User: A phenylalanine sits on a loop of uridylate kinase from Nitratidesulfovibrio vulgaris, beside a mostly nonpolar helix face. How does this 68-residue minibinder engage that site?

Target: MSELKYKRVLLKLSGEALAGENKFGIDPATVSKICHEIADVVDMGLQVALVIGGGNIFRGLSSSAKGMDRSSADYMGMLATVLNALAVQDALEKLGHPTRVLSAITMQEVCEPYIRRRAERHLEKGRVVICAAGTGNPYFTTDTAAALRGMELKCEAIIKATKVDGVYDKDPMKHDDAVLFPRLTYVETLQRKLGVMDSTAITLAMENEVPIIVCNMFKGSIKRVVCGEEVGTIVQGG

Starting binder: QKKINIDLSGFSKKRQKYMRPLIYLANFTFEGDIEKYKGFTFEELLEELIKSFGFDPSLLEKFRKAFQ

Reply: That residue is the target's Phe58. The binder's first helix lies across it and the target's Met76 and Leu79, reaching as far as Glu109. The second helix and following loop meet the target's Ile26 and Ile57, while the third helix covers its Leu83 and Leu86. All structures here are computed, and each effect reflects a model's scoring of the interface, not a measurement.

User: Taking the start as the incumbent, what does the binder swap K14Y do?

Reply: It is predicted to leave binding about unchanged. Lys14, in the first helix, only grazes the target's Gln108 and Glu109. Tyrosine rests against both and against Thr106, and hydrogen-bonds to the Gln108 backbone. These added contacts bring no evident gain, so lysine stays.

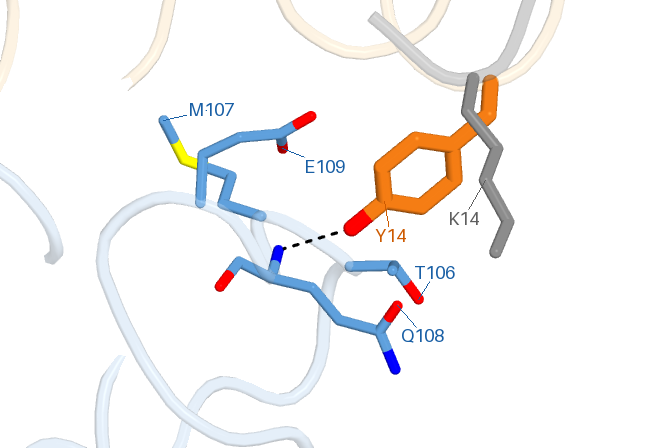
K14Y beside target residues Thr106 to Glu109, with the old side chain gray, the new one orange and the target blue. Here and below, any dashes link polar atoms that lie close in one sampled model; the text follows the consensus of the predictions, so the two can differ.

User: And R15N, next door?

Reply: This mutant is less likely to bind, by the model. The binder's Arg15 lies against the target's Glu109, but with asparagine no reliable pose emerges. A short, neutral side chain may lack the reach and charge to suit that glutamate.

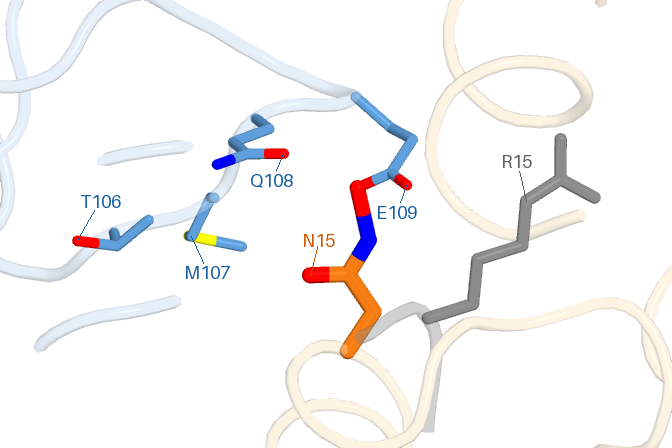
R15N near the target's Gln108 and Glu109.

User: What about R15Y together with A66G?

Reply: The pair underperforms in silico. The binder's Arg15 and its third-helix Ala66 both touch the target's Glu109, and the mutant cannot be placed with confidence. Tyrosine removes a positive charge and glycine can loosen a helix, but their effects cannot be separated.

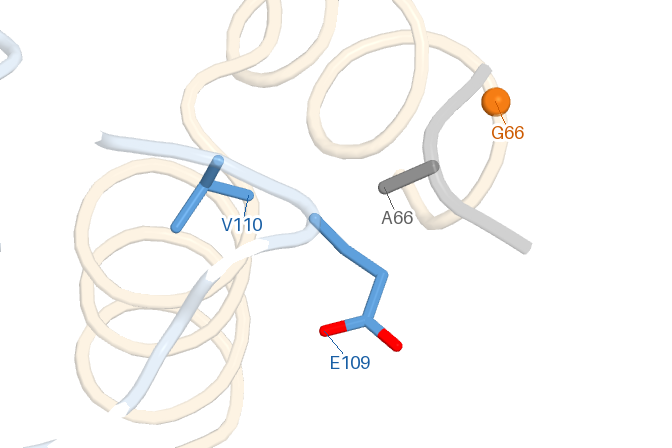
A66G laid onto the earlier design's pose, near the target's Glu109 and Val110.

User: How does F28A compare?

Reply: It is level with the incumbent by the score. The first helix's Phe28 contacts the target's Phe58 and Ser64, whereas alanine touches its Leu61. The binder's Tyr18 also trades packing against Glu109 for a hydrogen bond to the target's Thr106 backbone. The ring seems dispensable, but the swap is not kept.

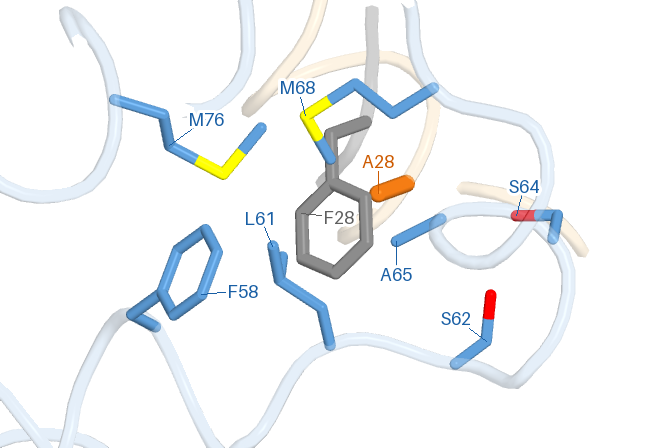
F28A among the target's Phe58, Leu61 and Ser64.

User: What happens with A66E?

Reply: Binding is predicted to be impaired, and the pose becomes uncertain. The swap puts a larger, negative side chain where alanine meets the target's Glu109, so repulsion or crowding could be responsible.

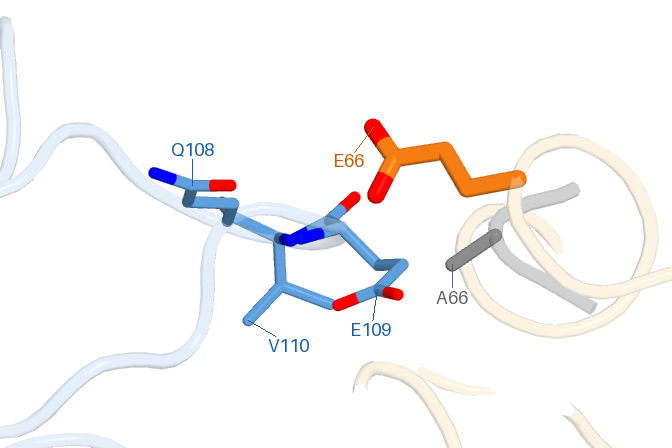
A66E laid onto the earlier design's pose, beside the target's Gln108, Glu109 and Val110.

User: And P57D?

Reply: It outperforms the starting design in silico and becomes the incumbent. Neither residue makes lasting contact with the target, though the binder's Pro21 now settles against the target's Leu79. Position 57 begins the third helix, where aspartate can favor the helix dipole, so the benefit may be indirect.

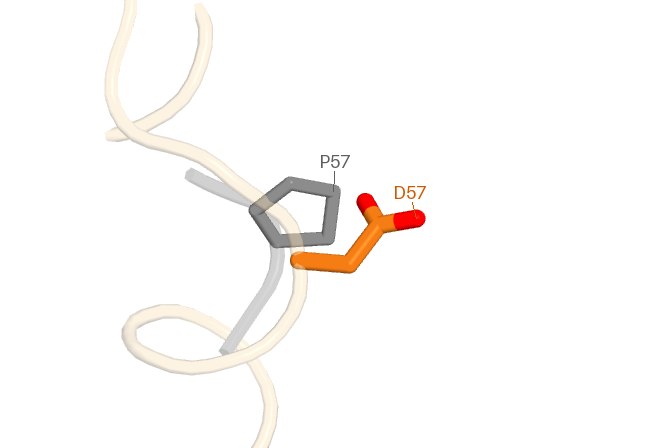
P57D, with no target residue close enough to be drawn.

User: What does A66S do on that background?

Reply: The mutant is inferior by the score. Alanine's contact with the target's Glu109 gives way to an unreliable pose. Serine is small and uncharged, so repulsion cannot explain both this and A66E. Alanine's compact methyl group and strong helix preference may be what suit the position.

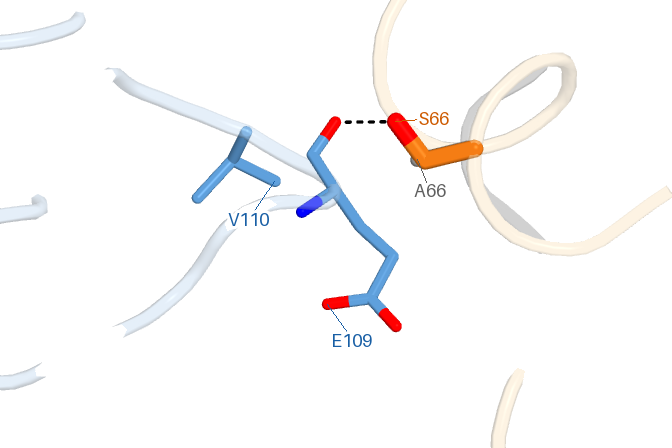
A66S next to the target's Glu109 and Val110.

User: How about F28R?

Reply: By the model, it is far less likely to bind. The binder's Phe28 lies on the target's Phe58, and arginine yields no trustworthy complex. Since alanine is tolerated, losing the ring is probably not the cause. A long, charged side chain may be unwelcome near the target's Phe58 and Arg59.

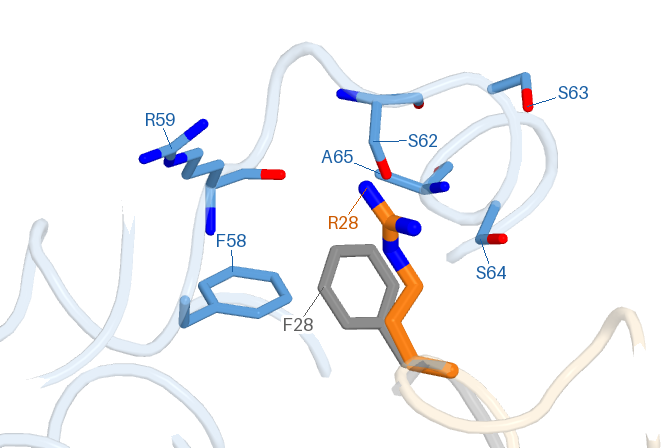
F28R laid onto the earlier design's pose, near the target's Phe58, Arg59 and Ser62.

User: What comes of F63I?

Reply: It is predicted to impair binding. Phe63, in the third helix, spans the target's Leu83, Leu86 and Val110, while isoleucine only brushes Leu86. The binder's Leu59 picks up the target's Ala87, but its Leu25 and Phe28 lose the target's Met76 and Phe58, respectively. Isoleucine seems too short for this patch.

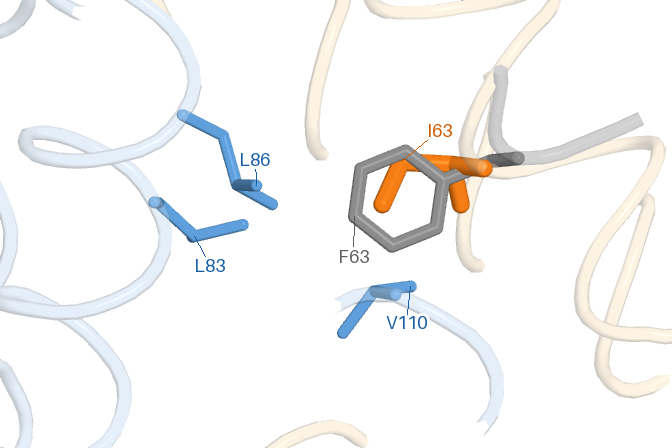
F63I facing the target's Leu83, Leu86 and Val110.

User: And reversing a charge with D56R?

Reply: That underperforms in silico. Asp56, in the binder's loop, sits near the like charge of the target's Asp90 but forms a salt bridge with its Lys94. Arginine leaves the pose in doubt, suggesting that the bridge matters more than relieving the repulsion.

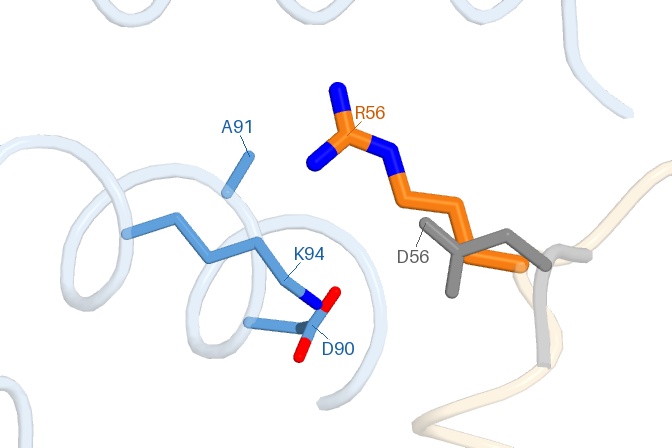
D56R near the target's Asp90 and Lys94.

User: What about R15K?

Reply: The model finds it about as likely to bind as the incumbent. Arg15 here both packs against the target's Glu109 and forms a salt bridge with it. Lysine keeps only the packing, while the binder's Phe53 gains contact with the target's Gly25. A long, positive side chain may be enough on this background, though arginine is retained.

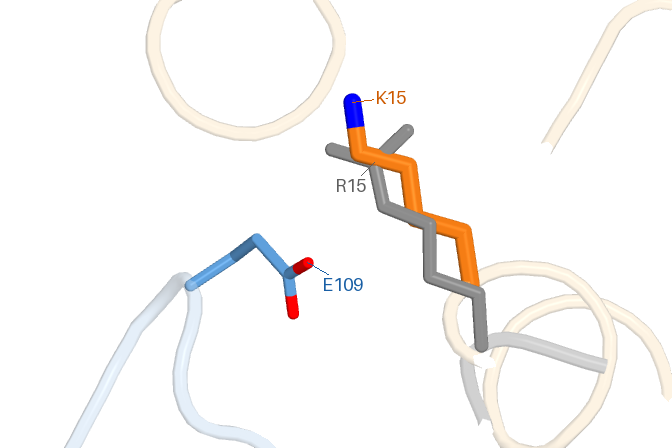
R15K beside the target's Glu109.

User: How does F63H fare?

Reply: It is far inferior by the score, with no dependable pose. Histidine offers the target's Leu83, Leu86 and Val110 a smaller, polar ring in place of phenylalanine. Together with F63I, this suggests the position needs both size and nonpolar character.

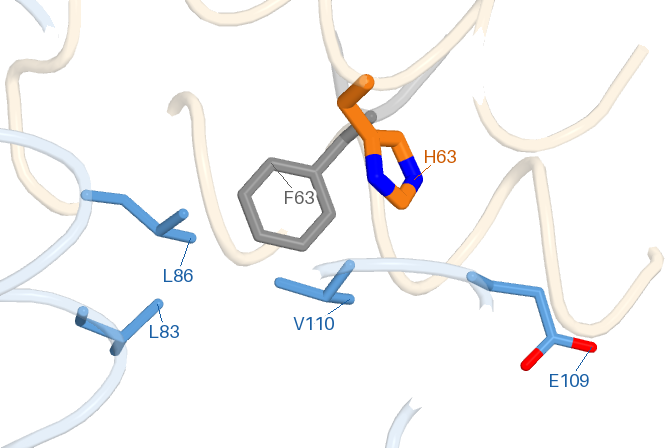
F63H facing the target's Leu83, Leu86 and Val110.

User: And F28Y combined with S52Y?

Reply: Together they are predicted to improve binding, making this mutant the incumbent. The binder's Tyr28 keeps the target's Phe58, adds Ser64, and hydrogen-bonds to Ser62 and the Arg59 backbone. In the second helix, Ser52 has no steady partner, whereas Tyr52 reaches the target's Phe24.

Elsewhere, the binder's Pro21 gains the target's Tyr75, and its Tyr18 gains Thr106. The binder's Arg15 loses its hold on the target's Glu109, and Tyr18 loses a hydrogen bond to the same glutamate. Either tyrosine swap, or both, could account for the gain.

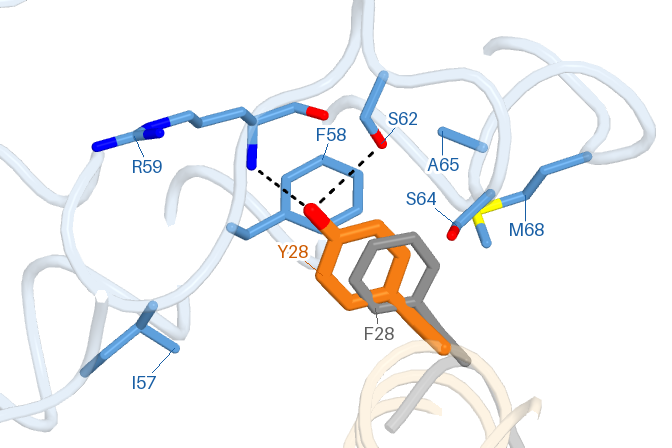
F28Y among the target's Phe58, Arg59, Ser62 and Ser64.

User: What does F55P do?

Reply: It underperforms badly in silico. From the binder's loop, Phe55 nestles among the target's Ile26, Ile57, Leu83 and Ala87. With proline, the model cannot settle on a pose. Proline probably leaves that nonpolar space unfilled and may also distort the loop.

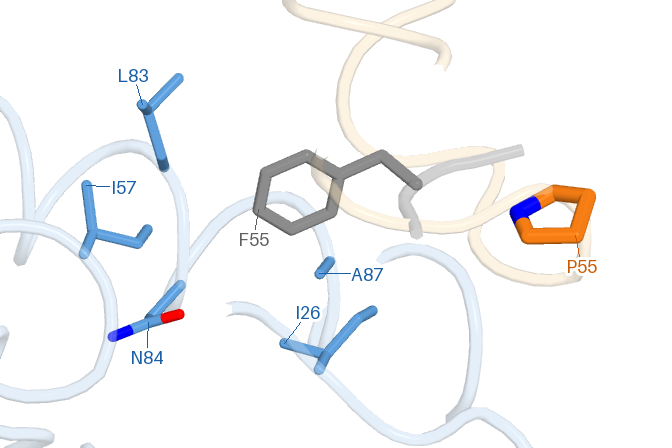
F55P laid onto the earlier design's pose, among the target's Ile26, Ile57, Leu83 and Ala87.

User: And Y24D?

Reply: This mutant is far more likely to bind, by the model, and takes over as incumbent. Tyr24, in the first helix, touches the target's Ser72 and Met76, while aspartate keeps only Met76. The binder's Arg15 regains its salt bridge to the target's Glu109, Tyr18 leaves Thr106 to hydrogen-bond with that glutamate again, and the binder's Lys14 now meets Thr106. Tyr28 loses its bond to the target's Ser62.

Aspartate's own contact does not explain so large a gain. Removing the bulky ring may let the helix sit better.

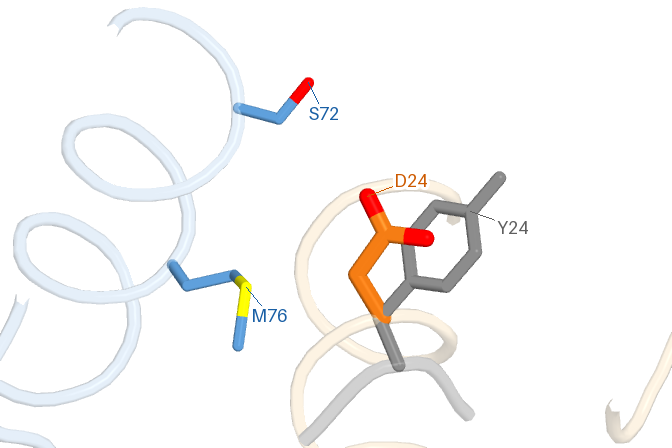
Y24D beside the target's Ser72 and Met76.

User: What does R15K do in this setting?

Reply: Here it is inferior by the score. Lysine touches the target's Glu109 without arginine's salt bridge. The binder's Tyr28 also slips off the target's Met76, and its Phe67 off Glu109. The same swap is neutral on the earlier background, so arginine's advantage appears to depend on how the helix is seated.

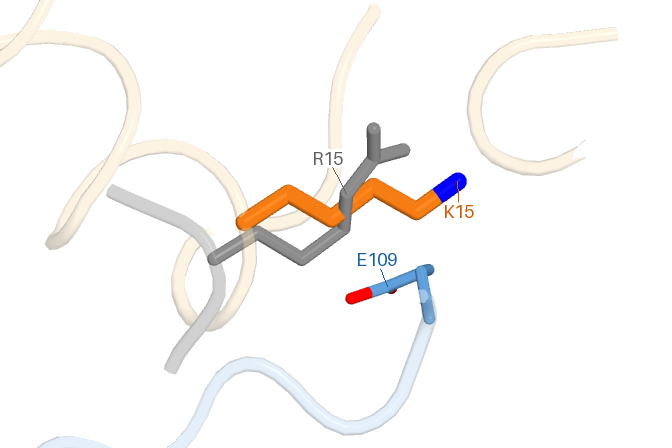
R15K next to the target's Glu109.

User: How about L22I?

Reply: It is predicted to impair binding severely. Both side chains contact the target's Leu79 from the first helix, and the binder's Leu25 now does too. However, the binder's Tyr18 and Ser58 lose hydrogen bonds to the target's Glu109 and Lys94, respectively, and Tyr28 leaves the target's Met76. Isoleucine branches close to the backbone, which may shift the helix and disturb distant contacts.

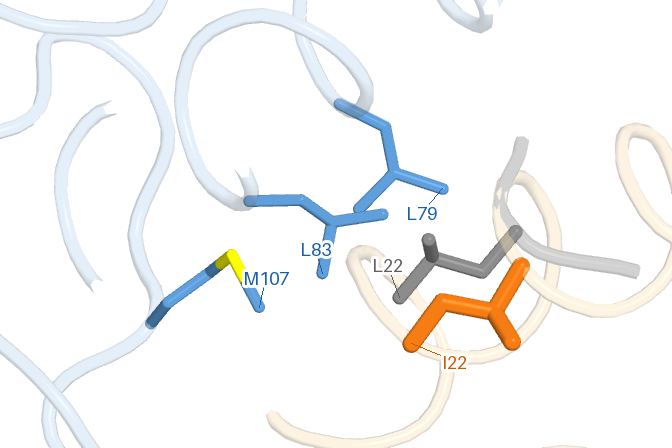
L22I near the target's Leu79, Leu83 and Met107.

User: Which design comes out best overall?

Reply: The incumbent carrying Y24D, F28Y, S52Y and P57D. It far outperforms the start in silico, and its predicted interface is confident.

Final binder: QKKINIDLSGFSKKRQKYMRPLIDLANYTFEGDIEKYKGFTFEELLEELIKYFGFDDSLLEKFRKAFQ

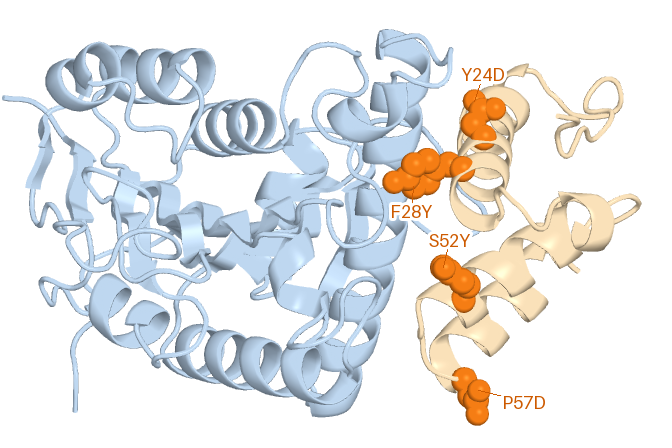
The whole final complex, with the target pale blue, the binder pale orange and side chains that differ from the start as orange spheres.

User: So what does this target want from a binder?

Reply: The predictions favor a closely fitted nonpolar center. The binder needs phenylalanine at 55 for the target's Ile26, Ile57, Leu83 and Ala87, phenylalanine at 63 for Leu86 and Val110, and leucine at 22 for Leu79. The binder's Leu25, Phe53 and Leu59 extend this surface, though no swap tests them.

At the edges, the model prefers binder Arg15 and Ala66 by the target's Glu109, and binder Asp56 opposite its Lys94. Aspartate is favored at binder positions 24 and 57, probably indirectly. Tyrosines at 28 and 52, against the target's Phe58 and Phe24, are supported only as a pair.

The predictions argue against proline at 55, smaller or polar residues at 63, isoleucine at 22, arginine at 28 or 56, and serine or glutamate at 66. At 15, asparagine is disfavored and lysine is an unreliable substitute. Extra contacts alone, as with tyrosine at 14, need not improve predicted binding.